The starting design is a 121-residue nanobody that sits against elongation factor 1-beta, using its three CDR loops and part of its framework.

Target sequence: MIVSKLLAVIKILPEDDSVSLDKLKDDLKAALPKGEKDLYVHKFQEEEIAFGLKALKVFVIMPGDYSGGTQPVEDAFAAVKGVGQVDVEIVQTLPG

Starting nanobody: QVQLVESGGGLVQAGGSLRLSCAASGFFYGIFSMRWYRQAPGKEREWVAAITSGGGSTYYADSVKGRFTISRDNAKNTVYLQMNSLKPEDTAVYYCNVLAAVTPNIFKAYWGQGTQVTVSA

Folding the sequences together gives this model.
């Protein structure tokens, strides 16, 4: 099977409960590496992980041969203000 | 079922070296990436190093650049972390993380149990 794109599911834990998830979504979109048209946020999902604390699942579409795999996206997300933890949970190949 | 086993931790004096290993076993179609994280008491888990499929790209946290080297042996499905010039601040439980294919199309994250590294002054 020829792999043309990947779907990465990346869980973001905010630093604490004071972090605005709506602002975080905007900042994460803005932080993605530039120069690749097939690298973008497909959607977000909010997930309660403890009382008063929510995680943000980020669904990222990327080229199947993206240099460095998911690592450049993880690095970019980890640098965003308010991000406490970045975990890639799933990578799914999407046929072309 | 995928299992990860870390080894190579221990007690070492500052300035010393350790080499951590993490072996992936069980049934899987392949590996997307292998990584090391660490967690010191009372701190959040932090990423340390990553190596992508095929071993061509390596990435490091700023705090370990130039001191730590990640590598892998594809035939053994094993990732290594060579830790040189160790500092007391490197004291932590080190965890292996692997994105392994559970189907031909889906990679899931798996974690090892951790191995303790203690660096004494």
């Amino acid at each position: 099977m020829i792999v043309s794109k990947l779907l990465a599911v990346i869980k973001i834990l905010p630093e604490d409960d004071s972090v605005s998830l709506d602002k975080l979504k905007d900042d994460l979109k803005a932080a993605l590496p530039k120069g690749e048209k097939d690298l973008y946020v497909h959607k977000f999902q909010e997930e309660e992980i403890a009382f008063g604390l929510k995680a943000l699942k980020v669904f990222v579409i990327m080229p199947g041969d993206y240099s460095g795999g998911t690592q450049p996206v993880e690095d970019a997300f980890a640098a965003v203000k308010g991000v406490g933890q970045v975990d890639v949970e799933i990578v799914q190949t999407l046929p072309g | 079922q995928v299992q990860l086993v870390e080894s190579g931790g221990g007690l070492v004096q500052a300035g010393g070296s350790l080499r951590l290993s993490c072996a992936a076993s069980g049934f899987f179609y392949g590996i997307f990436s292998m990584r090391w994280y660490r967690q010191a008491p009372g701190k959040e888990r932090e990423w340390v190093a990553a190596i992508t499929s095929g071993g061509g790209s390596t990435y490091y946290a700023d705090s370990v650049k130039g001191r730590f080297t990640i590598s892998r042996d594809n035939a053994k499905n094993t990732v290594y972390l060579q830790m040189n010039s160790l500092k007391p601040e490197d004291t932590a439980v080190y965890y292996c993380n692997v994105l392994a294919a559970v189907t031909p199309n889906i990679f899931k994250a798996y974690w090892g149990q951790g191995t303790q590294v203690t660096v004494s002054a």

Residues are numbered sequentially along each chain, not by an antibody scheme. The nanobody's CDR3 pairs backbone to backbone with the target strand spanning E89 to T93. CDR2 lies by the target's G68 loop and the helix beginning at T70, while CDR1 reaches both helix and sheet. All structures and binding effects here are computed rather than measured, and may be mistaken.

Each mutant is made from, and compared with, the best design so far, called the reference.

What does G55D do in CDR2, where the glycine has no lasting contact with the target?

Prediction: It is expected to help, and becomes the reference. The aspartate has no lasting contact either, so the interface does not explain the gain.

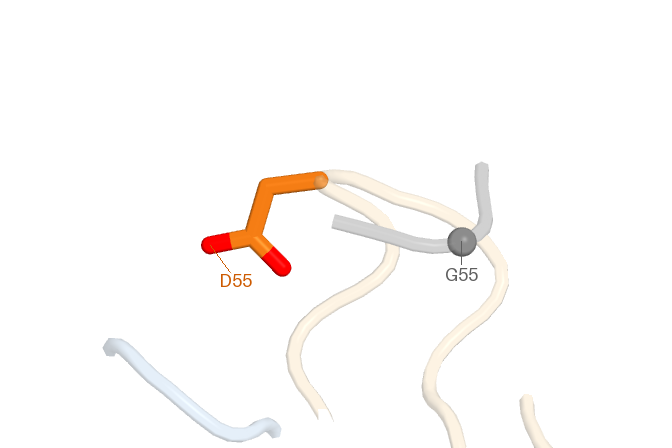
G55D, with the old binder laid onto the new pose and no target residue near enough to draw; close-ups show old side chains in gray, new ones in orange and target residues in blue. The close-ups each come from a single predicted structure, whose polar contacts are dashed; some don't hold up in repeat predictions, and the text doesn't count them.

What about N105L+I106F in CDR3, where N105 hydrogen-bonds to the target's T93 and I106 rests against its Q92?

Prediction: The pair should hurt badly. L105 keeps the backbone pairing but loses the other hydrogen bonds to T93, while F106 reaches the target's I90 as well as Q92. Lost polar bonds or added bulk could be responsible.

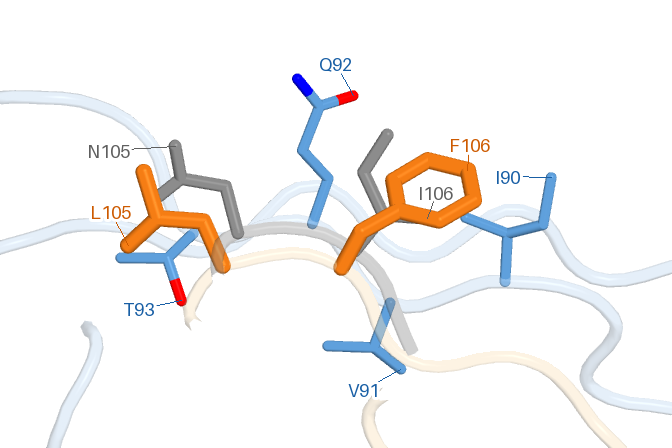
N105L+I106F beside target residues I90 to T93.

CDR2's T52 leans on the target's G68. How does T52N fare?

Prediction: This change is expected to help, and is carried forward. N52 hydrogen-bonds to the G68 backbone, and the binder's D55 now does too. Glycine leaves its backbone exposed, which probably suits a polar side chain with enough reach.

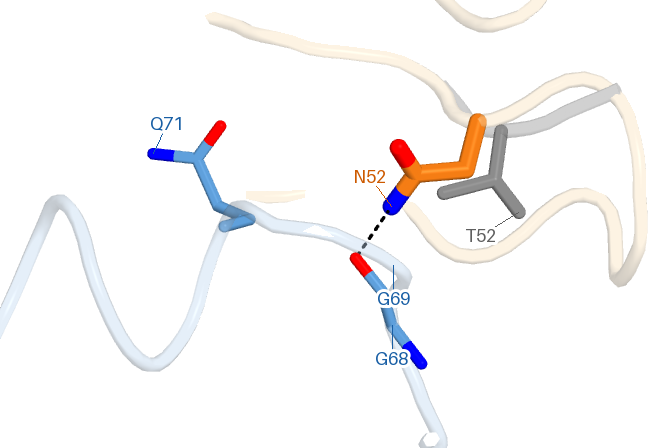
T52N near the target's G68, G69 and Q71.

What happens with N52T+V102I, which replaces that G68-bonded asparagine and a CDR3 valine that stays clear of the target?

Prediction: It is likely to hurt. Both hydrogen bonds to G68 disappear, and I102 finds no partner. Undoing the previous gain is the simplest explanation.

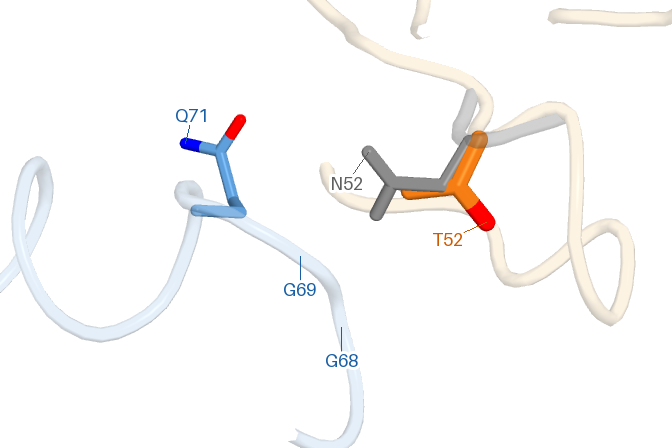
N52T near the target's G68, G69 and Q71.

F107 in CDR3 pairs with the backbone of the target's V91 and lies against that residue. What does F107L do?

Prediction: It is expected to hurt severely, leaving no reliable binding pose. Leucine is also hydrophobic, but may lack the broad, flat surface needed here.

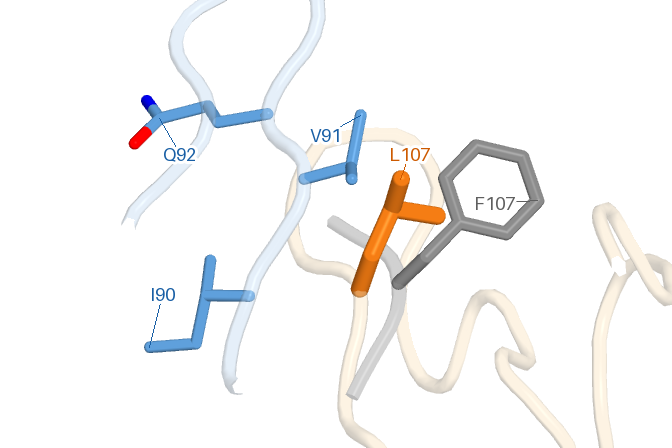
F107L laid onto the earlier design's pose, with target residues I90, V91 and Q92.

How does N52S affect the position that touches and hydrogen-bonds to the target's G68?

Prediction: Serine should hurt. It loses touch with the target, and D55's bond to G68 goes too, although framework E44 picks up the target's G84. Serine is probably too short to reach the loop.

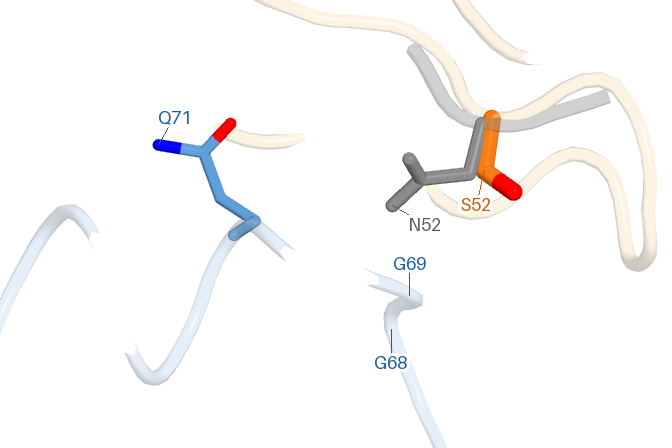
N52S near the target's G68, G69 and Q71.

CDR2's A50 just brushes the target's Q71. What comes of A50L?

Prediction: The change is expected to hurt. Leucine gets no better hold on Q71. The binder's Y59 gains a bond to G68, but F32, N52 and D55 each lose a contact with the target's loop, suggesting that the bulk displaces it.

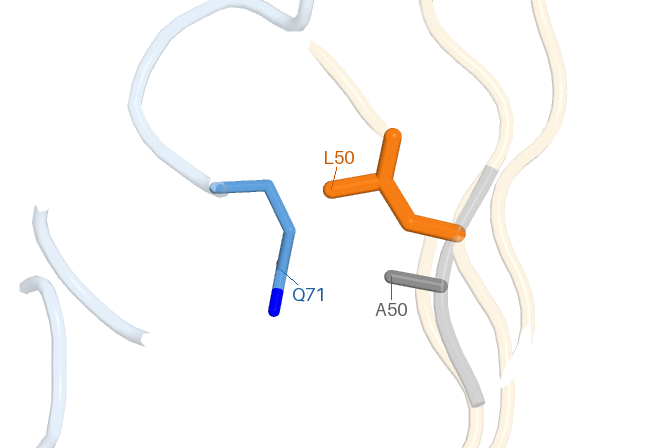
A50L beside the target's Q71.

What does F107Y do where the phenylalanine meets the backbone and side of the target's V91?

Prediction: Little difference is expected, so the reference stands. Tyrosine keeps the same contacts. Together with the leucine result, this suggests that the ring matters and the hydroxyl is merely tolerated.

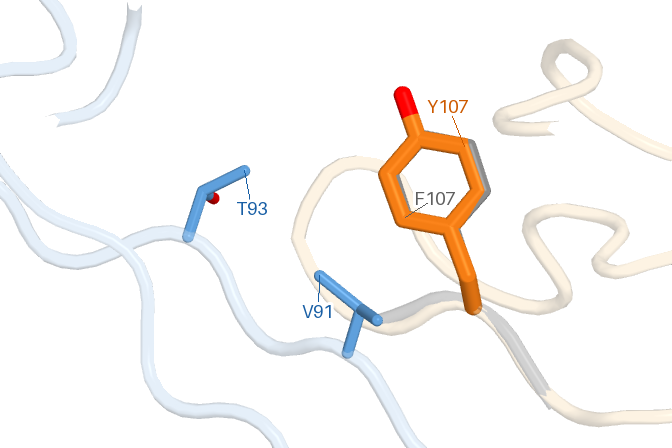
F107Y with the target's V91 and T93.

N52 bonds to the target's G68, while CDR3's A109 touches E89 and pairs with its backbone. How does N52H+A109P fare?

Prediction: Together they are expected to help, and both enter the reference. H52 covers G68 and G69 and bonds to the G69 backbone. Elsewhere, the binder's W47 reaches D75, D55 bonds to S67 and Y59 meets P72, while N105 loses a bond to T93. Proline has no backbone NH and gives up the pairing with E89, but stays in contact and may stiffen CDR3. Either change could account for the gain.

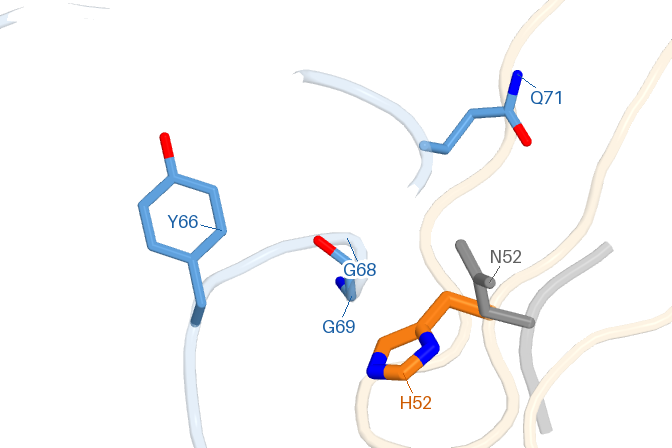
N52H among the target's Y66, G68, G69 and Q71.

CDR1's F32 nestles among the target's L6, G69, T70 and V91. What is the effect of F32L?

Prediction: It should hurt considerably. Leucine retains only V91, and the binder's R35 and H52 lose their bonds to T70 and G69. The ring seems to fill a space between sheet and loop that leucine cannot span.

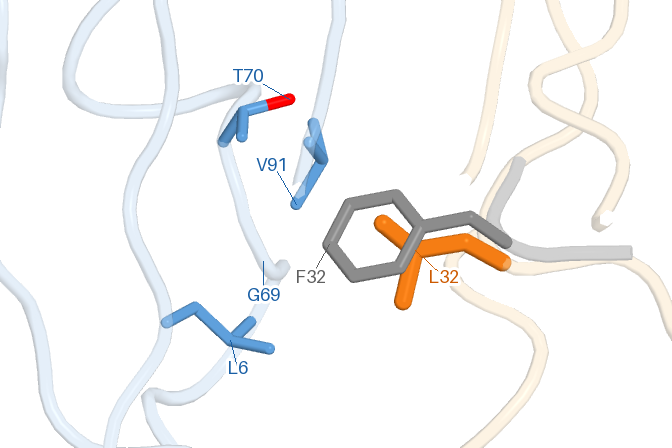
F32L with the target's L6, G69, T70 and V91.

What about S57V+I106V, given that CDR2's S57 grazes the target's G68 and I106 sits against its Q92?

Prediction: The effect is expected to be neutral, and neither change is kept. V57 only skims S67 and G68, V106 still meets Q92, and the binder's K108 picks up I90. Such modest shifts fit the outcome.

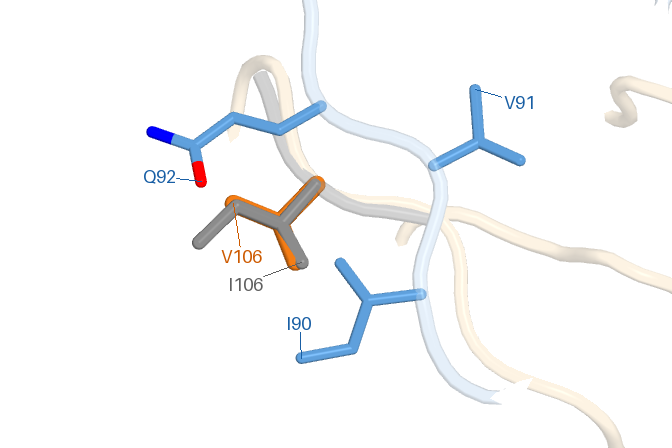
I106V beside the target's I90, V91 and Q92.

CDR1's R35 hydrogen-bonds to the target's T70 and forms a salt bridge with E74, while CDR2's Y59 covers G68, Q71 and P72. What does R35Y+Y59F do?

Prediction: This mutant is expected to hurt a great deal. Y35 makes only glancing contact with the helix, F59 keeps just G68, and H52 loses its bond to G69. Leaving E74 without its positive partner is a plausible cause, though Y59F may contribute.

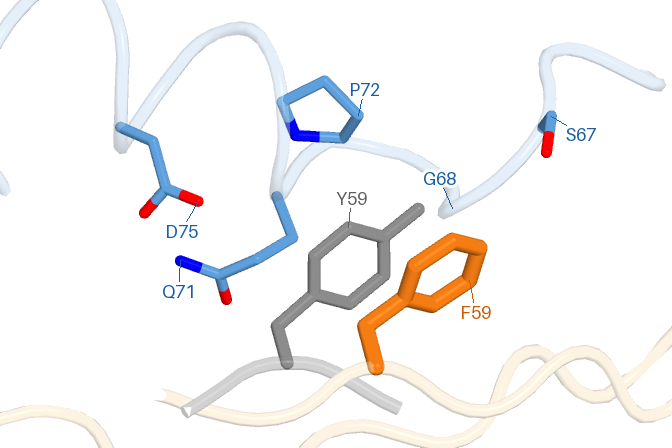
Y59F with the target's S67, G68, Q71, P72 and D75.

How does F32S fare in the spot bounded by the target's L6, G69, T70 and V91?

Prediction: It is likely to hurt heavily. Serine makes none of those contacts, and the binder's F107 also slips off V91. As with leucine, the space probably goes underfilled.

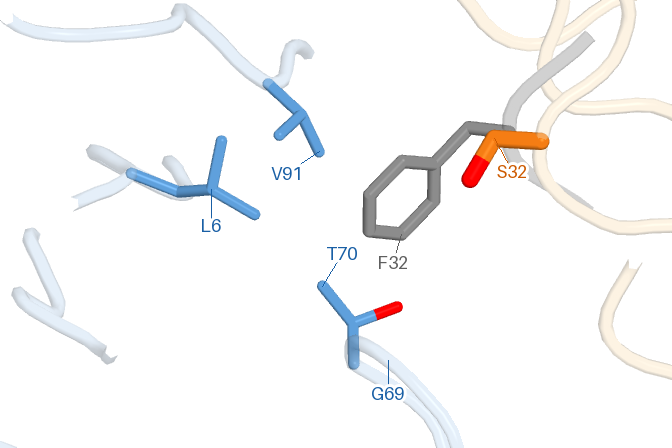
F32S with the target's L6, G69, T70 and V91.

R35 engages the target's T70 and E74, and CDR3's L99 lies against its V88. What follows from R35V+L99V?

Prediction: The pair is expected to hurt sharply, and no trustworthy pose emerges. Lost charge, shorter hydrophobic reach or both may be at fault.

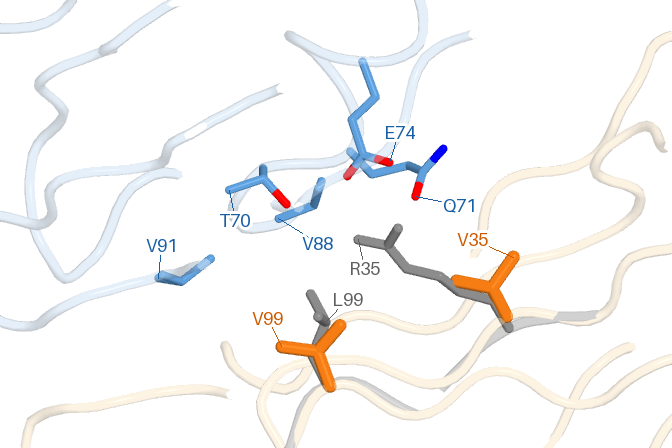
R35V+L99V laid onto the earlier design's pose, with the target's T70, Q71, E74, V88 and V91.

D55 hydrogen-bonds to the target's S67 and G68, and Y59 lies over G68, Q71 and P72. What does D55A+Y59F do?

Prediction: These changes should hurt markedly. A55 makes no lasting contact, F59 loses P72, and H52 drops its bond to G69. CDR2's polar network appears to unravel, but neither change is tested alone.

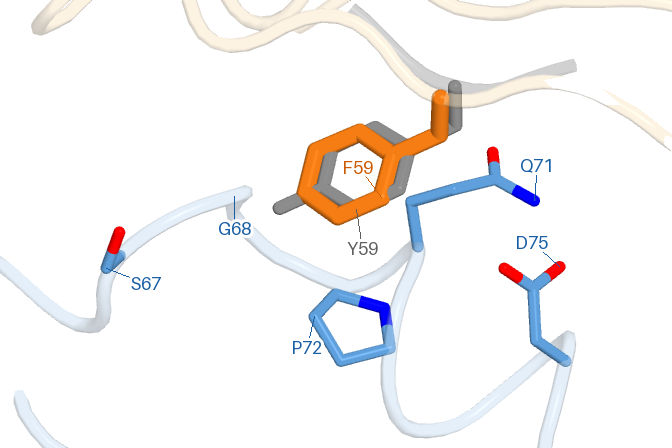
Y59F with the target's S67, G68, Q71, P72 and D75.

How does R35K+S57L fare, with R35 bonded to the target's T70 and E74 and S57 lightly touching its G68?

Prediction: It is expected to help, and becomes the reference. K35 preserves the E74 salt bridge and hydrogen-bonds to Q71 instead of T70. L57 settles against S67, which loses its bond to D55, and the binder's L99 extends to V91. Added contact with the charge retained may explain the gain, though the credit cannot be divided.

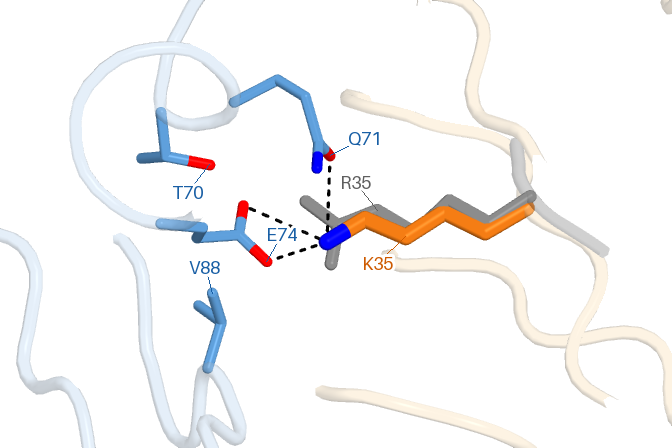
R35K with the target's T70, Q71, E74 and V88.

That mutant is the best design overall. It carries R35K+T52H+G55D+S57L+A109P relative to the start and is predicted to bind far better, with a confidently modelled interface.

Final nanobody: QVQLVESGGGLVQAGGSLRLSCAASGFFYGIFSMKWYRQAPGKEREWVAAIHSGDGLTYYADSVKGRFTISRDNAKNTVYLQMNSLKPEDTAVYYCNVLAAVTPNIFKPYWGQGTQVTVSA

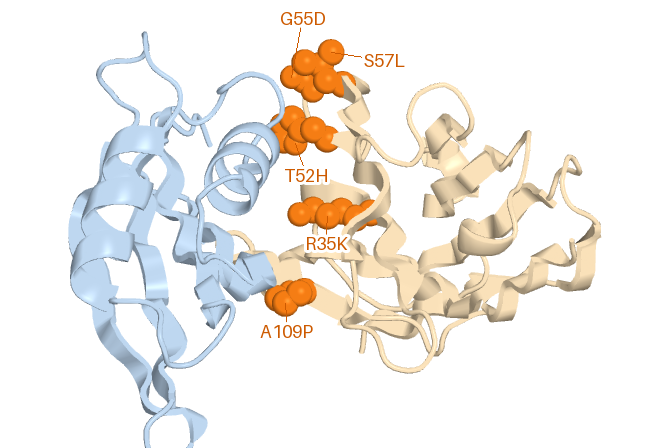
The final complex, with the target in pale blue, the binder in pale orange and side chains that differ from the start as orange spheres.

For this target, the predictions favor aromatic rings beside its V91: phenylalanine at binder position 32, and phenylalanine or tyrosine at 107. Leucine substitutes poorly at both. They also favor a positive side chain at 35 facing the target's E74, although that position only ever changes alongside another.

At the target's S67 to G69 loop, the predictions favor polar groups that reach the backbone: histidine or asparagine at binder position 52 rather than serine or threonine, supported by aspartate at 55. Position 50 is best left small, and leucine fits at 57. Y59, L99 and N105 are worth keeping, since mutants replacing them fare poorly, albeit always with a second change. The best design also retains R45's salt bridge to the target's D87, W47 against the helix, and CDR3's backbone pairing with V91 and T93, while accommodating proline at 109.